# Designing a nanobody against L-rhamnose mutarotase

The target was L-rhamnose mutarotase from Actinomycetes: MHPDVDEFEFTTRLAAGRERAYEECHRAVPRDLDASMRDAGVLAWAIFRNGTVLTHRVVARDAEAMRAALDADPVNRRWQEEVAPFLDDGARPAPEPHERHEPHEPGALIWDLSWPVR

The starting nanobody, numbered sequentially along its chain: QVQLQESGGGLVQAGGSLRLSCAASGSIESFLKLGWYRQAPGKLRELVAAITYSGITAYADSVKGRFTISRDNAKNTVYLQMNSLKAEDTAVYYCNARINLYWGGDSYWGQGTQVTVSS

Co-folded model of the target and the binder:
């Protein structure tokens, strides 16, 4: 039982062929990003990769407050700009209302908030 | 919620120029990435040009040197200047915006504007 925390999951998708570069980028995240995440109330964040699908598992003190803090944080915004080229750039057609959500296995752990920083 | 509206499409002769505009219903200054994509009949939608939050641009190889993306945050508008147009540039052009990578909704797309290049 983990009282007074929010746990949630979401997925992102890598552009094909960018898997290695994405993992390299996350081998040791910047020290200021690590501090920003912890200041925003992130208690744990893990990223798993299965093919091009990335599963993010997050534990936060308060998910709504965390999202607001990270959205306003210039360090996080710069980081997302650096990561964006590795992600699917929208080559897919716009989602249709009937498109199915696929069940997935999260795959291998490729990054965790407890890992070293640079 | 952001709405995007493209304009400036039309019929143009090969070698000509055209400028597309994409007006946003709200501020675009803080968007992570703004871009132009195109889709010709029977083909997948492809990236044409993108401009990031810090002003870094990227272009498809097929348009590099001929197309220029820019933005005007005061007008909440992103532009695509298309020069030296070729028949292969014929497509519906879509404006796209992403606020962040993780939450805050899906990517936003415009309705599209037709560009037709005749010889």
């Amino acid at each position: 039982m983990h009282p007074d925390v929010d746990e949630f999951e979401f997925t992102t998708r890598l552009a094909a062929g960018r898997e290695r570069a994405y993992e390299e980028c996350h081998r040791a995240v910047p020290r200021d990003l690590d501090a920003s995440m912890r200041d925003a109330g992130v208690l744990a964040w893990a990223i798993f990769r299965n093919g091009t699908v990335l599963t993010h598992r997050v534990v936060a003190r308060d998910a709504e407050a965390m999202r607001a803090a990270l959205d306003a944080d210039p360090v996080n915004r710069r980081w997302q700009e650096e990561v964006a080229p590795f992600l699917d750039d929208g080559a897919r057609p716009a989602p249709e209302p009937h498109e199915r959500h696929e069940p997935h296995e999260p795959g291998a752990l490729i990054w965790d908030l407890s890992w070293p920083v640079r | 919620q952001v709405q995007l509206q493209e304009s400036g499409g039309g019929l143009v002769q090969a070698g000509g120029s055209l400028r597309l505009s994409c007006a946003a219903s709200g501020s675009i200054e803080s968007f992570l990435k703004l871009g132009w994509y195109r889709q010709a009949p029977g083909k997948l939608r492809e990236l044409v040009a993108a401009i990031t939050y810090s002003g870094i641009t990227a272009y498809a190889d097929s348009v590099k040197g001929r197309f220029t993306i820019s933005r005007d945050n005061a007008k909440n508008t992103v532009y695509l200047q298309m020069n030296s147009l070729k028949a292969e540039d014929t497509a519906v052009y879509y404006c796209n915006a992403r606020i962040n990578l993780y939450w805050g909704g899906d990517s936003y797309w415009g309705q599209g504007t037709q560009v037709t290049v005749s010889s």

Nothing here was measured in a laboratory; all structures and binding effects were predicted by computation.

## Round 1: Leu101Phe

Leu101, in the nanobody's CDR3 loop, lay against target Gln80, Val83, Ala84 and Leu87, with a backbone hydrogen bond to Gln80. With phenylalanine there, computed binding went down, and the starting design remained the parent. The model found no reliable placement for the variant, perhaps because the rigid ring fitted this patch poorly.

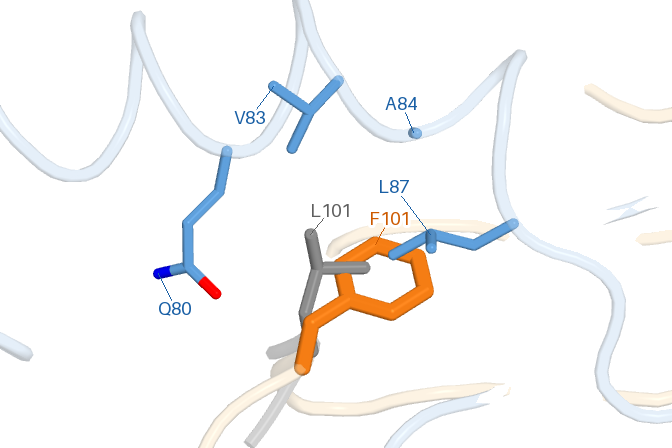
Leu101Phe, with the old side chain gray, the new one orange, and target Gln80, Val83, Ala84 and Leu87 blue. These views use one predicted model apiece and draw its polar contacts as dashes; the text follows the consensus of the predictions, so the two can differ.

## Round 2: Tyr53Met and Ser54Asn

In CDR2, Tyr53 rested on target Arg77, while Ser54 hydrogen-bonded to target Glu81. Replacing both was predicted to destabilize the complex, and the pair was dropped. The resulting geometry was uncertain, and neither replacement could be blamed individually.

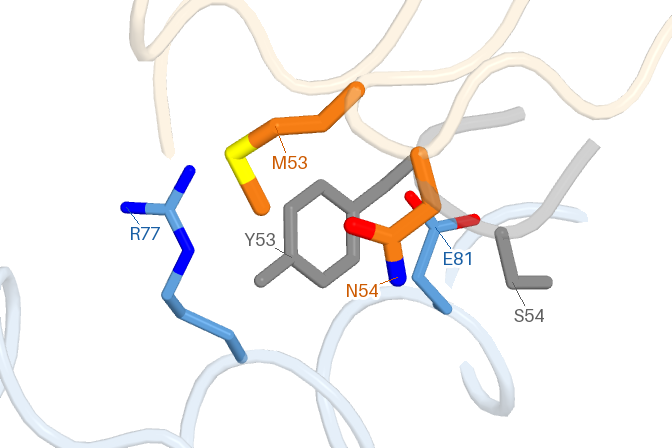
Tyr53Met and Ser54Asn beside target Arg77 and Glu81.

## Round 3: Leu101Tyr

Tyrosine took the place of Leu101 on the target patch spanning Gln80 to Leu87. The predicted effect was neutral, and leucine stayed. Tyrosine lost the packing on target Gln80 and Val83 but reached Asp89 and hydrogen-bonded to it. That bond, unavailable to phenylalanine's side chain, may have compensated for an awkward ring.

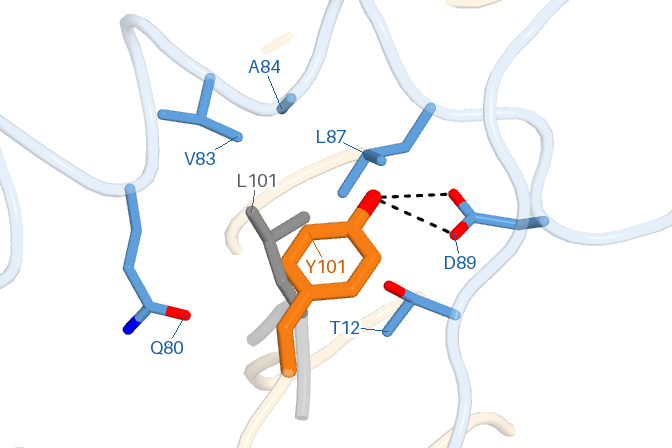
Leu101Tyr among target Gln80, Ala84, Leu87 and Asp89.

## Round 4: Tyr53Ser and Ala58Val

This CDR2 pair removed the tyrosine leaning on target Arg77 and enlarged Ala58, which had no lasting contact. Computed binding went up, making this the new parent.

Ser53 hydrogen-bonded to target Arg77 and Glu81, and Val58 reached target Pro85. Nanobody Glu29 and Lys33 also gained hydrogen bonds, although Thr52 stopped packing on target Glu81. Serine plausibly suited its charged partners, and valine the nonpolar proline ring, but their contributions were not separated.

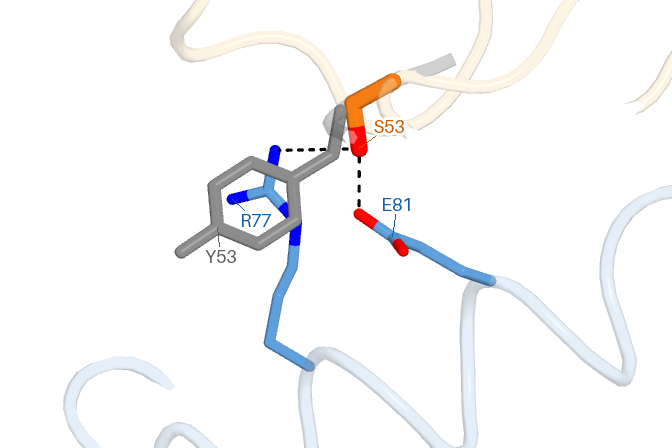
Tyr53Ser next to target Arg77 and Glu81.

## Round 5: Asn100Phe

Asn100 in CDR3 only grazed target Asp71 and Gln80. Phenylalanine was predicted to be severely damaging and was rejected. No dependable complex emerged; a bulky hydrophobic ring may have been hard to accommodate beside those polar groups.

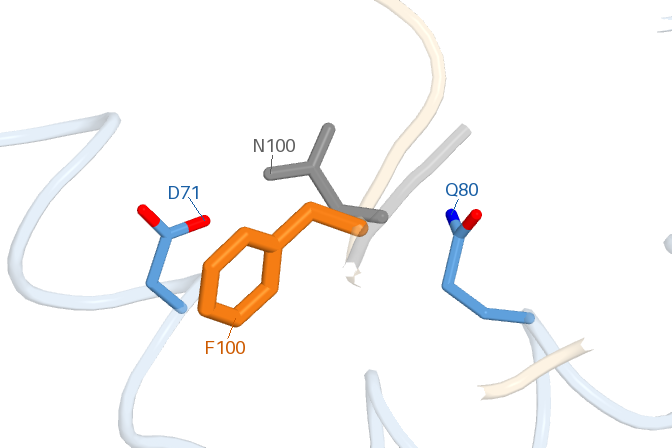
Asn100Phe near target Asp71 and Gln80.

## Round 6: Leu32Asp

Aspartate replaced CDR1's Leu32, which nestled against target Gln80 and Glu81. By the model, the variant was far less likely to bind, so the parent stood. Its position on the target was unresolved, but burying a negative charge beside a glutamate would probably be costly.

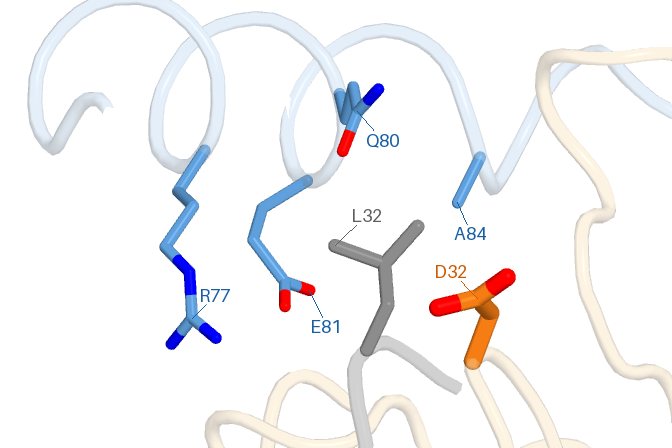
Leu32Asp facing target Gln80 and Glu81.

## Round 7: Leu32Gln

The same leucine on target Gln80 and Glu81 became glutamine, which is polar but uncharged. Computed binding fell steeply, and leucine was retained. There was again no trustworthy structure, yet charge alone no longer seemed a sufficient explanation. Leucine probably supplied hydrophobic contact with the carbon portions of those target side chains.

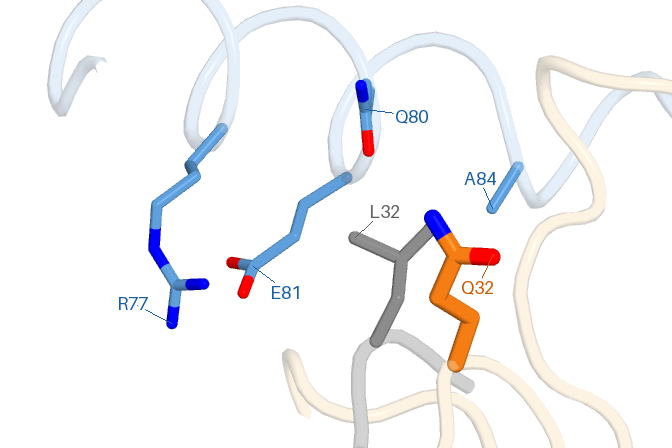
Leu32Gln with target Arg77, Gln80, Glu81 and Ala84.

## Round 8: Ser30Met and Leu32Thr

Within CDR1, Ser30 made a backbone hydrogen bond to target Arg77, and Leu32 covered target Gln80 and Glu81. The predicted effect of replacing both was negative, and neither was kept.

Met30 lost that bond, while Thr32 retained leucine's partners. Nanobody Asn100 gained a hydrogen bond to target Asp71, but contacts with target Gly90 and Val83 disappeared. The losses may have outweighed the gain, with either replacement responsible.

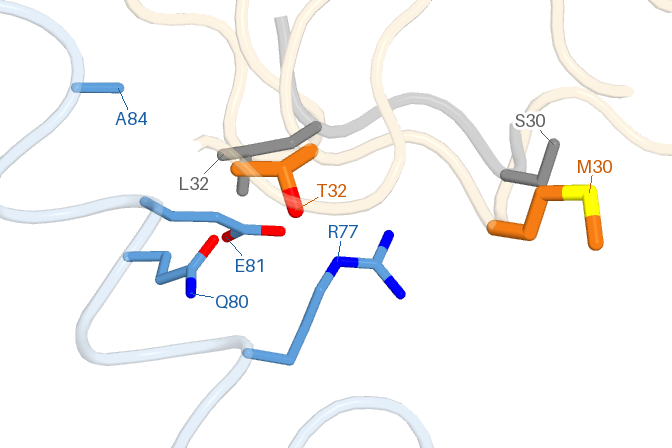
Ser30Met and Leu32Thr alongside target Arg77, Gln80 and Glu81.

## Round 9: Lys33Arg

Lys33 in CDR1 formed a salt bridge with target Asp89 and a hydrogen bond to the backbone of target Leu87. Arginine was predicted to destabilize the complex greatly and was discarded. The model could not place this variant with confidence. Since the charge was preserved, arginine's larger, flat tip was a possible cause.

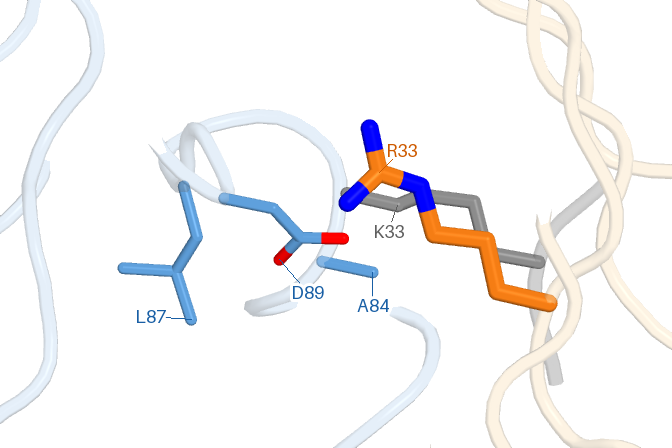
Lys33Arg near target Ala84, Leu87 and Asp89.

## Round 10: Thr52Val

Thr52 in CDR2, by now touching target Pro85, became the similarly shaped valine. Computed binding rose sharply, and the replacement joined the parent.

Val52 contacted target Glu81 and Ala84 as well as Pro85, while nanobody Ser54 went from hydrogen-bonding with Glu81 to resting against it. Exchanging a hydroxyl for a methyl probably allowed closer packing without the cost of burying a polar group.

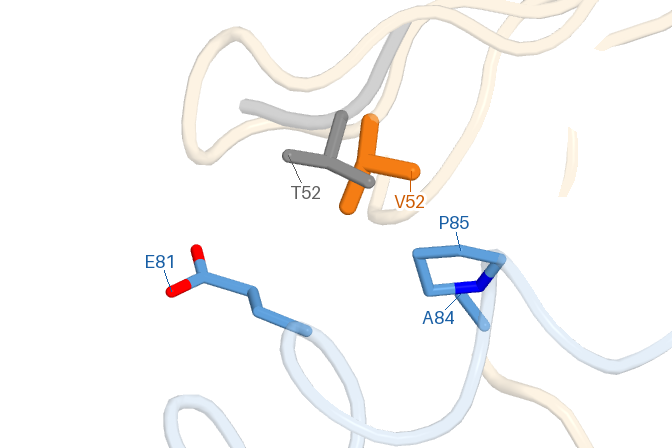
Thr52Val against target Glu81, Ala84 and Pro85.

## Round 11: Lys33Arg and Leu101Phe

In this parent, Lys33 merely brushed target Ala84 and Leu87, and Leu101 still occupied its patch around them. The double replacement had a strongly negative predicted effect and was set aside.

Arg33 bonded to the backbone of target Leu87, but Phe101 lost target Gln80 and Val83. Nanobody Phe31 and Tyr37 also lost hydrogen bonds. Both replacements had been unfavorable alone, and their bulk may have disturbed the wider interface.

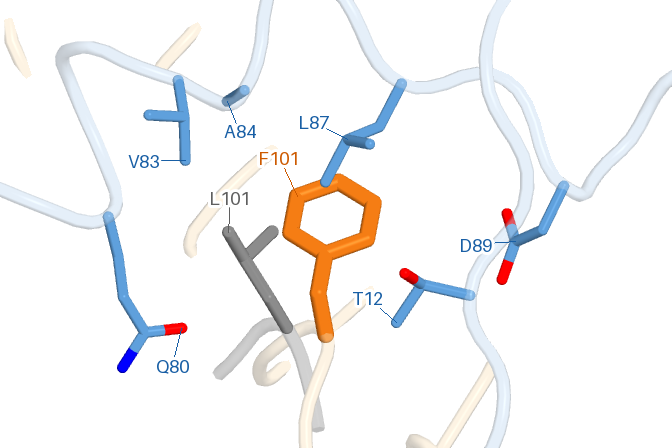
Leu101Phe with target Gln80, Val83, Ala84 and Leu87.

## Round 12: Trp103Ala

CDR3's Trp103 spread across target Phe10, Met66 and Arg67 and hydrogen-bonded to Asp71. Trimming it to alanine made the nanobody less likely to bind, by the model, so tryptophan stayed. Ala103 touched only target Phe8. New contacts from nanobody Leu32 and Tyr102 apparently could not make up for the missing ring.

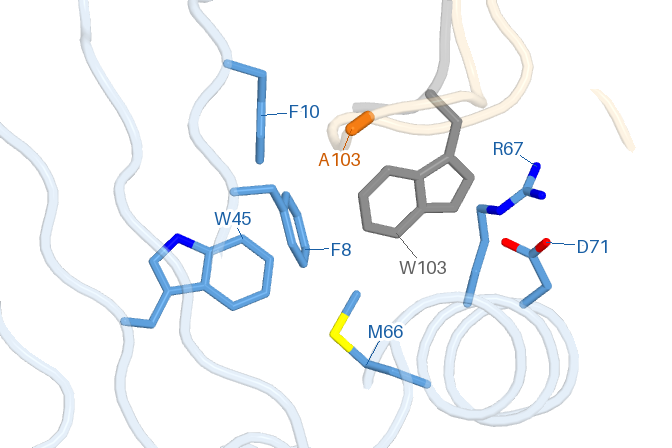
Trp103Ala among target Phe8, Phe10, Met66, Arg67 and Asp71.

## Round 13: Tyr102Thr

Neighboring Tyr102 sat against target Phe10, Trp45 and Gln80. Threonine was predicted to be tolerated, without a gain, and the parent was unchanged. Thr102 instead contacted target Arg67 and hydrogen-bonded to Asp71, while nanobody Trp103 lost its own bond to that aspartate. The exchanges may have roughly balanced.

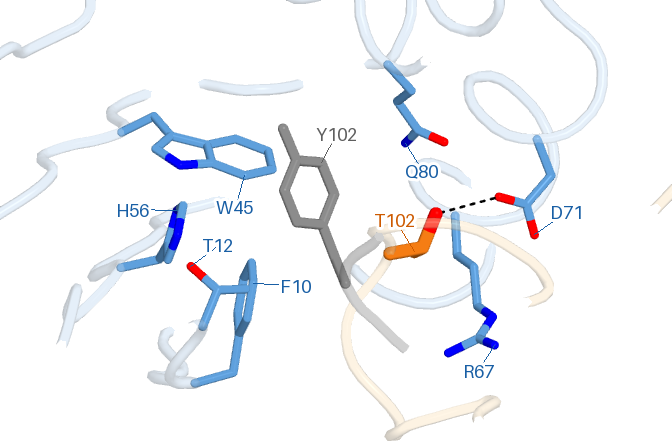
Tyr102Thr amid target Phe10, Trp45, Arg67, Asp71 and Gln80.

## Round 14: Ser54Val

Ser54, lying against target Glu81, was exchanged for valine. Computed binding dropped a long way, and valine was not adopted. It touched the same glutamate, so the contacts offered no explanation. A branched, nonpolar side chain may have been a poor neighbor for the charged group.

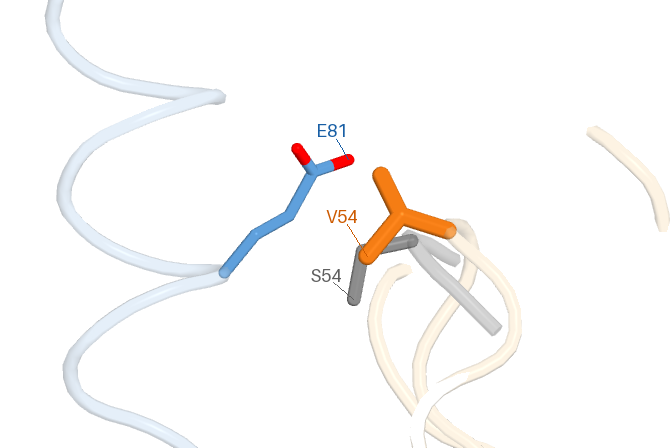
Ser54Val beside target Glu81.

## Round 15: Ser54Asn

The same serine on target Glu81 next became asparagine. This was predicted to be advantageous and was carried forward. The contacts were unchanged and left the gain unexplained, though an amide might suit these polar surroundings. The result hinted that round 2's loss came from Tyr53Met or from its different parent.

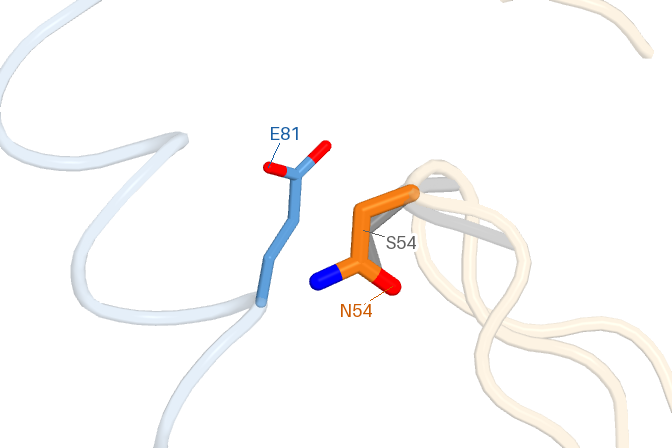
Ser54Asn beside target Glu81.

## Round 16: Asn54Phe and Arg98Phe

Phenylalanines replaced Asn54, on target Glu81, and CDR3's Arg98, which lightly touched target Asp89. Together they were predicted to be highly damaging, and the parent stood. No convincing arrangement was found. Each put a hydrophobic ring near an acidic residue, so either could have contributed.

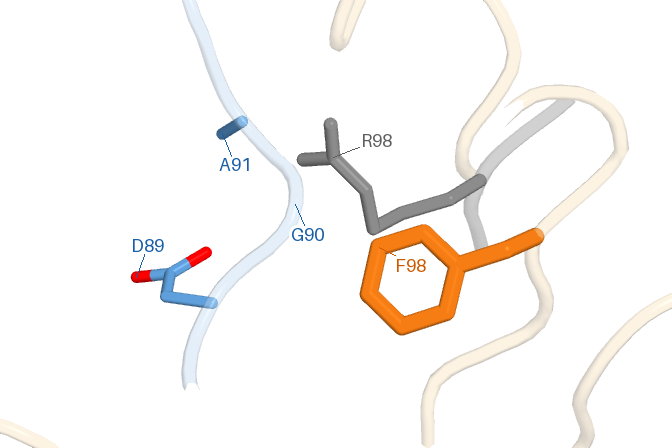
Arg98Phe near target Asp89, Gly90 and Ala91.

## Round 17: Val58Trp

Val58, the partner of target Pro85, was enlarged to tryptophan. The model made binding much less likely, so valine remained. Trp58 lost the proline and only skimmed target Arg18, suggesting that the ring was too large for valine's place.

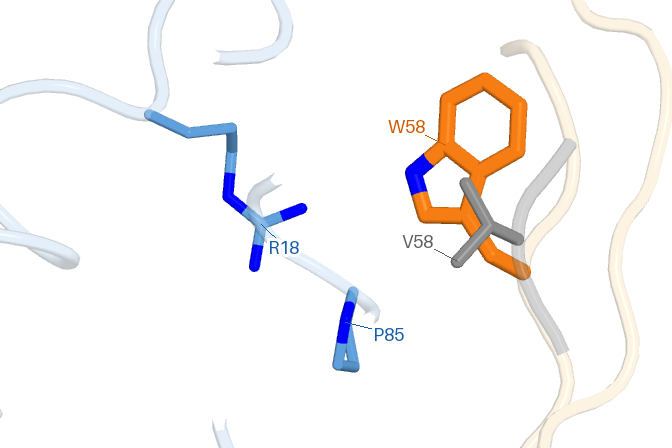
Val58Trp with target Arg18 and Pro85.

## Round 18: Asn54Leu and Leu101Tyr

This pair altered Asn54, against target Glu81, and Leu101, on target Gln80, Val83, Ala84 and Leu87. It was predicted to destabilize the complex severely and was rejected. Although no reliable structure resulted, suspicion fell on Leu54: Tyr101 had been tolerated in an earlier parent, whereas nonpolar Val54 had fared badly.

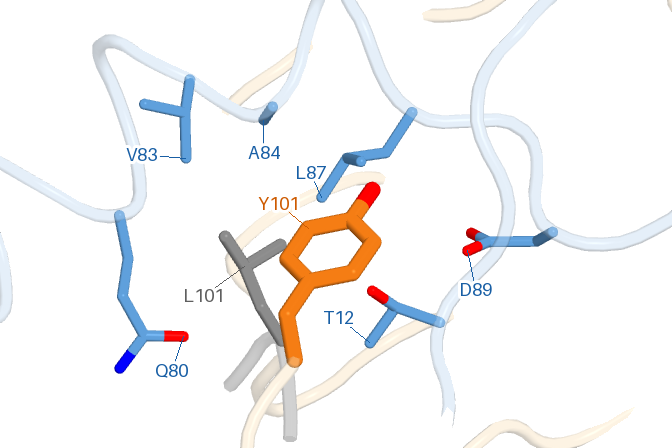
Leu101Tyr near target Gln80, Ala84, Leu87 and Asp89.

## Round 19: Leu32Gln

Glutamine was tried again in the updated parent, where Leu32 still lay on target Gln80 and Glu81. The predicted effect was strongly negative, and leucine was kept.

Gln32 made only glancing contacts, and nanobody Ser30 and Phe31 lost their backbone hydrogen bonds to target Arg77, although Trp103 gained some packing. Leucine therefore seemed to help seat CDR1 against the target's helix.

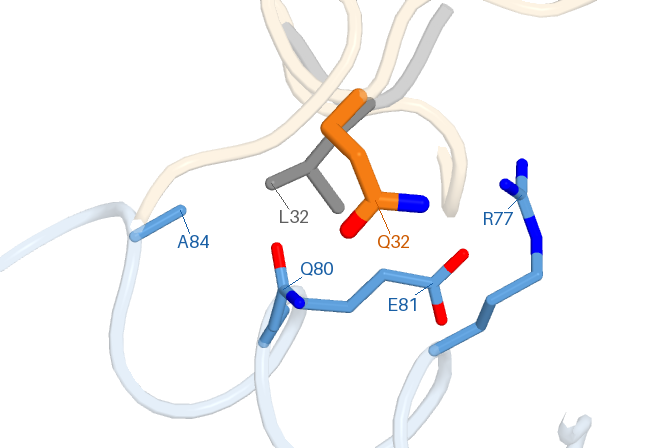
Leu32Gln facing target Arg77, Gln80 and Glu81.

## The final design

The best design came from round 15 and carried Thr52Val, Tyr53Ser, Ser54Asn and Ala58Val, all in CDR2. Its computed binding was far above that of the start, and its interface was predicted with confidence.

Its sequence was: QVQLQESGGGLVQAGGSLRLSCAASGSIESFLKLGWYRQAPGKLRELVAAIVSNGITVYADSVKGRFTISRDNAKNTVYLQMNSLKAEDTAVYYCNARINLYWGGDSYWGQGTQVTVSS

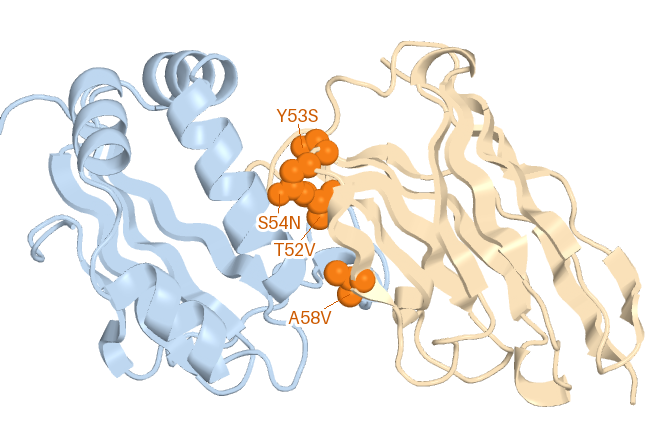
The final complex, with the target pale blue, the nanobody pale orange and the replaced side chains as orange spheres.

## What this target wants from a binder

The predictions favored a binder gripping the target's helical stretch from Arg77 to Pro85. In CDR2, that meant compact hydrophobic side chains at 52 and 58, near target Pro85, and modest polar ones at 53 and 54, facing target Glu81. Val52 and Asn54 each helped alone, while Ser53 and Val58 arrived as a pair.

Elsewhere on the nanobody, the model favored keeping leucine at 32 and 101, lysine at 33, asparagine at 100 and a broad tryptophan at 103. Tyrosine at 101 and threonine at 102 were each tolerated, and each found a new hydrogen bond. Framework Tyr37, Arg45 and Trp109 contacted target Gly90 but were never varied.

The predictions argued against polar residues at 32, hydrophobic ones at 54, arginine at 33, tryptophan at 58, and phenylalanine at 100 or 101. Matching the size and polarity of each patch appeared to matter more than adding bulk.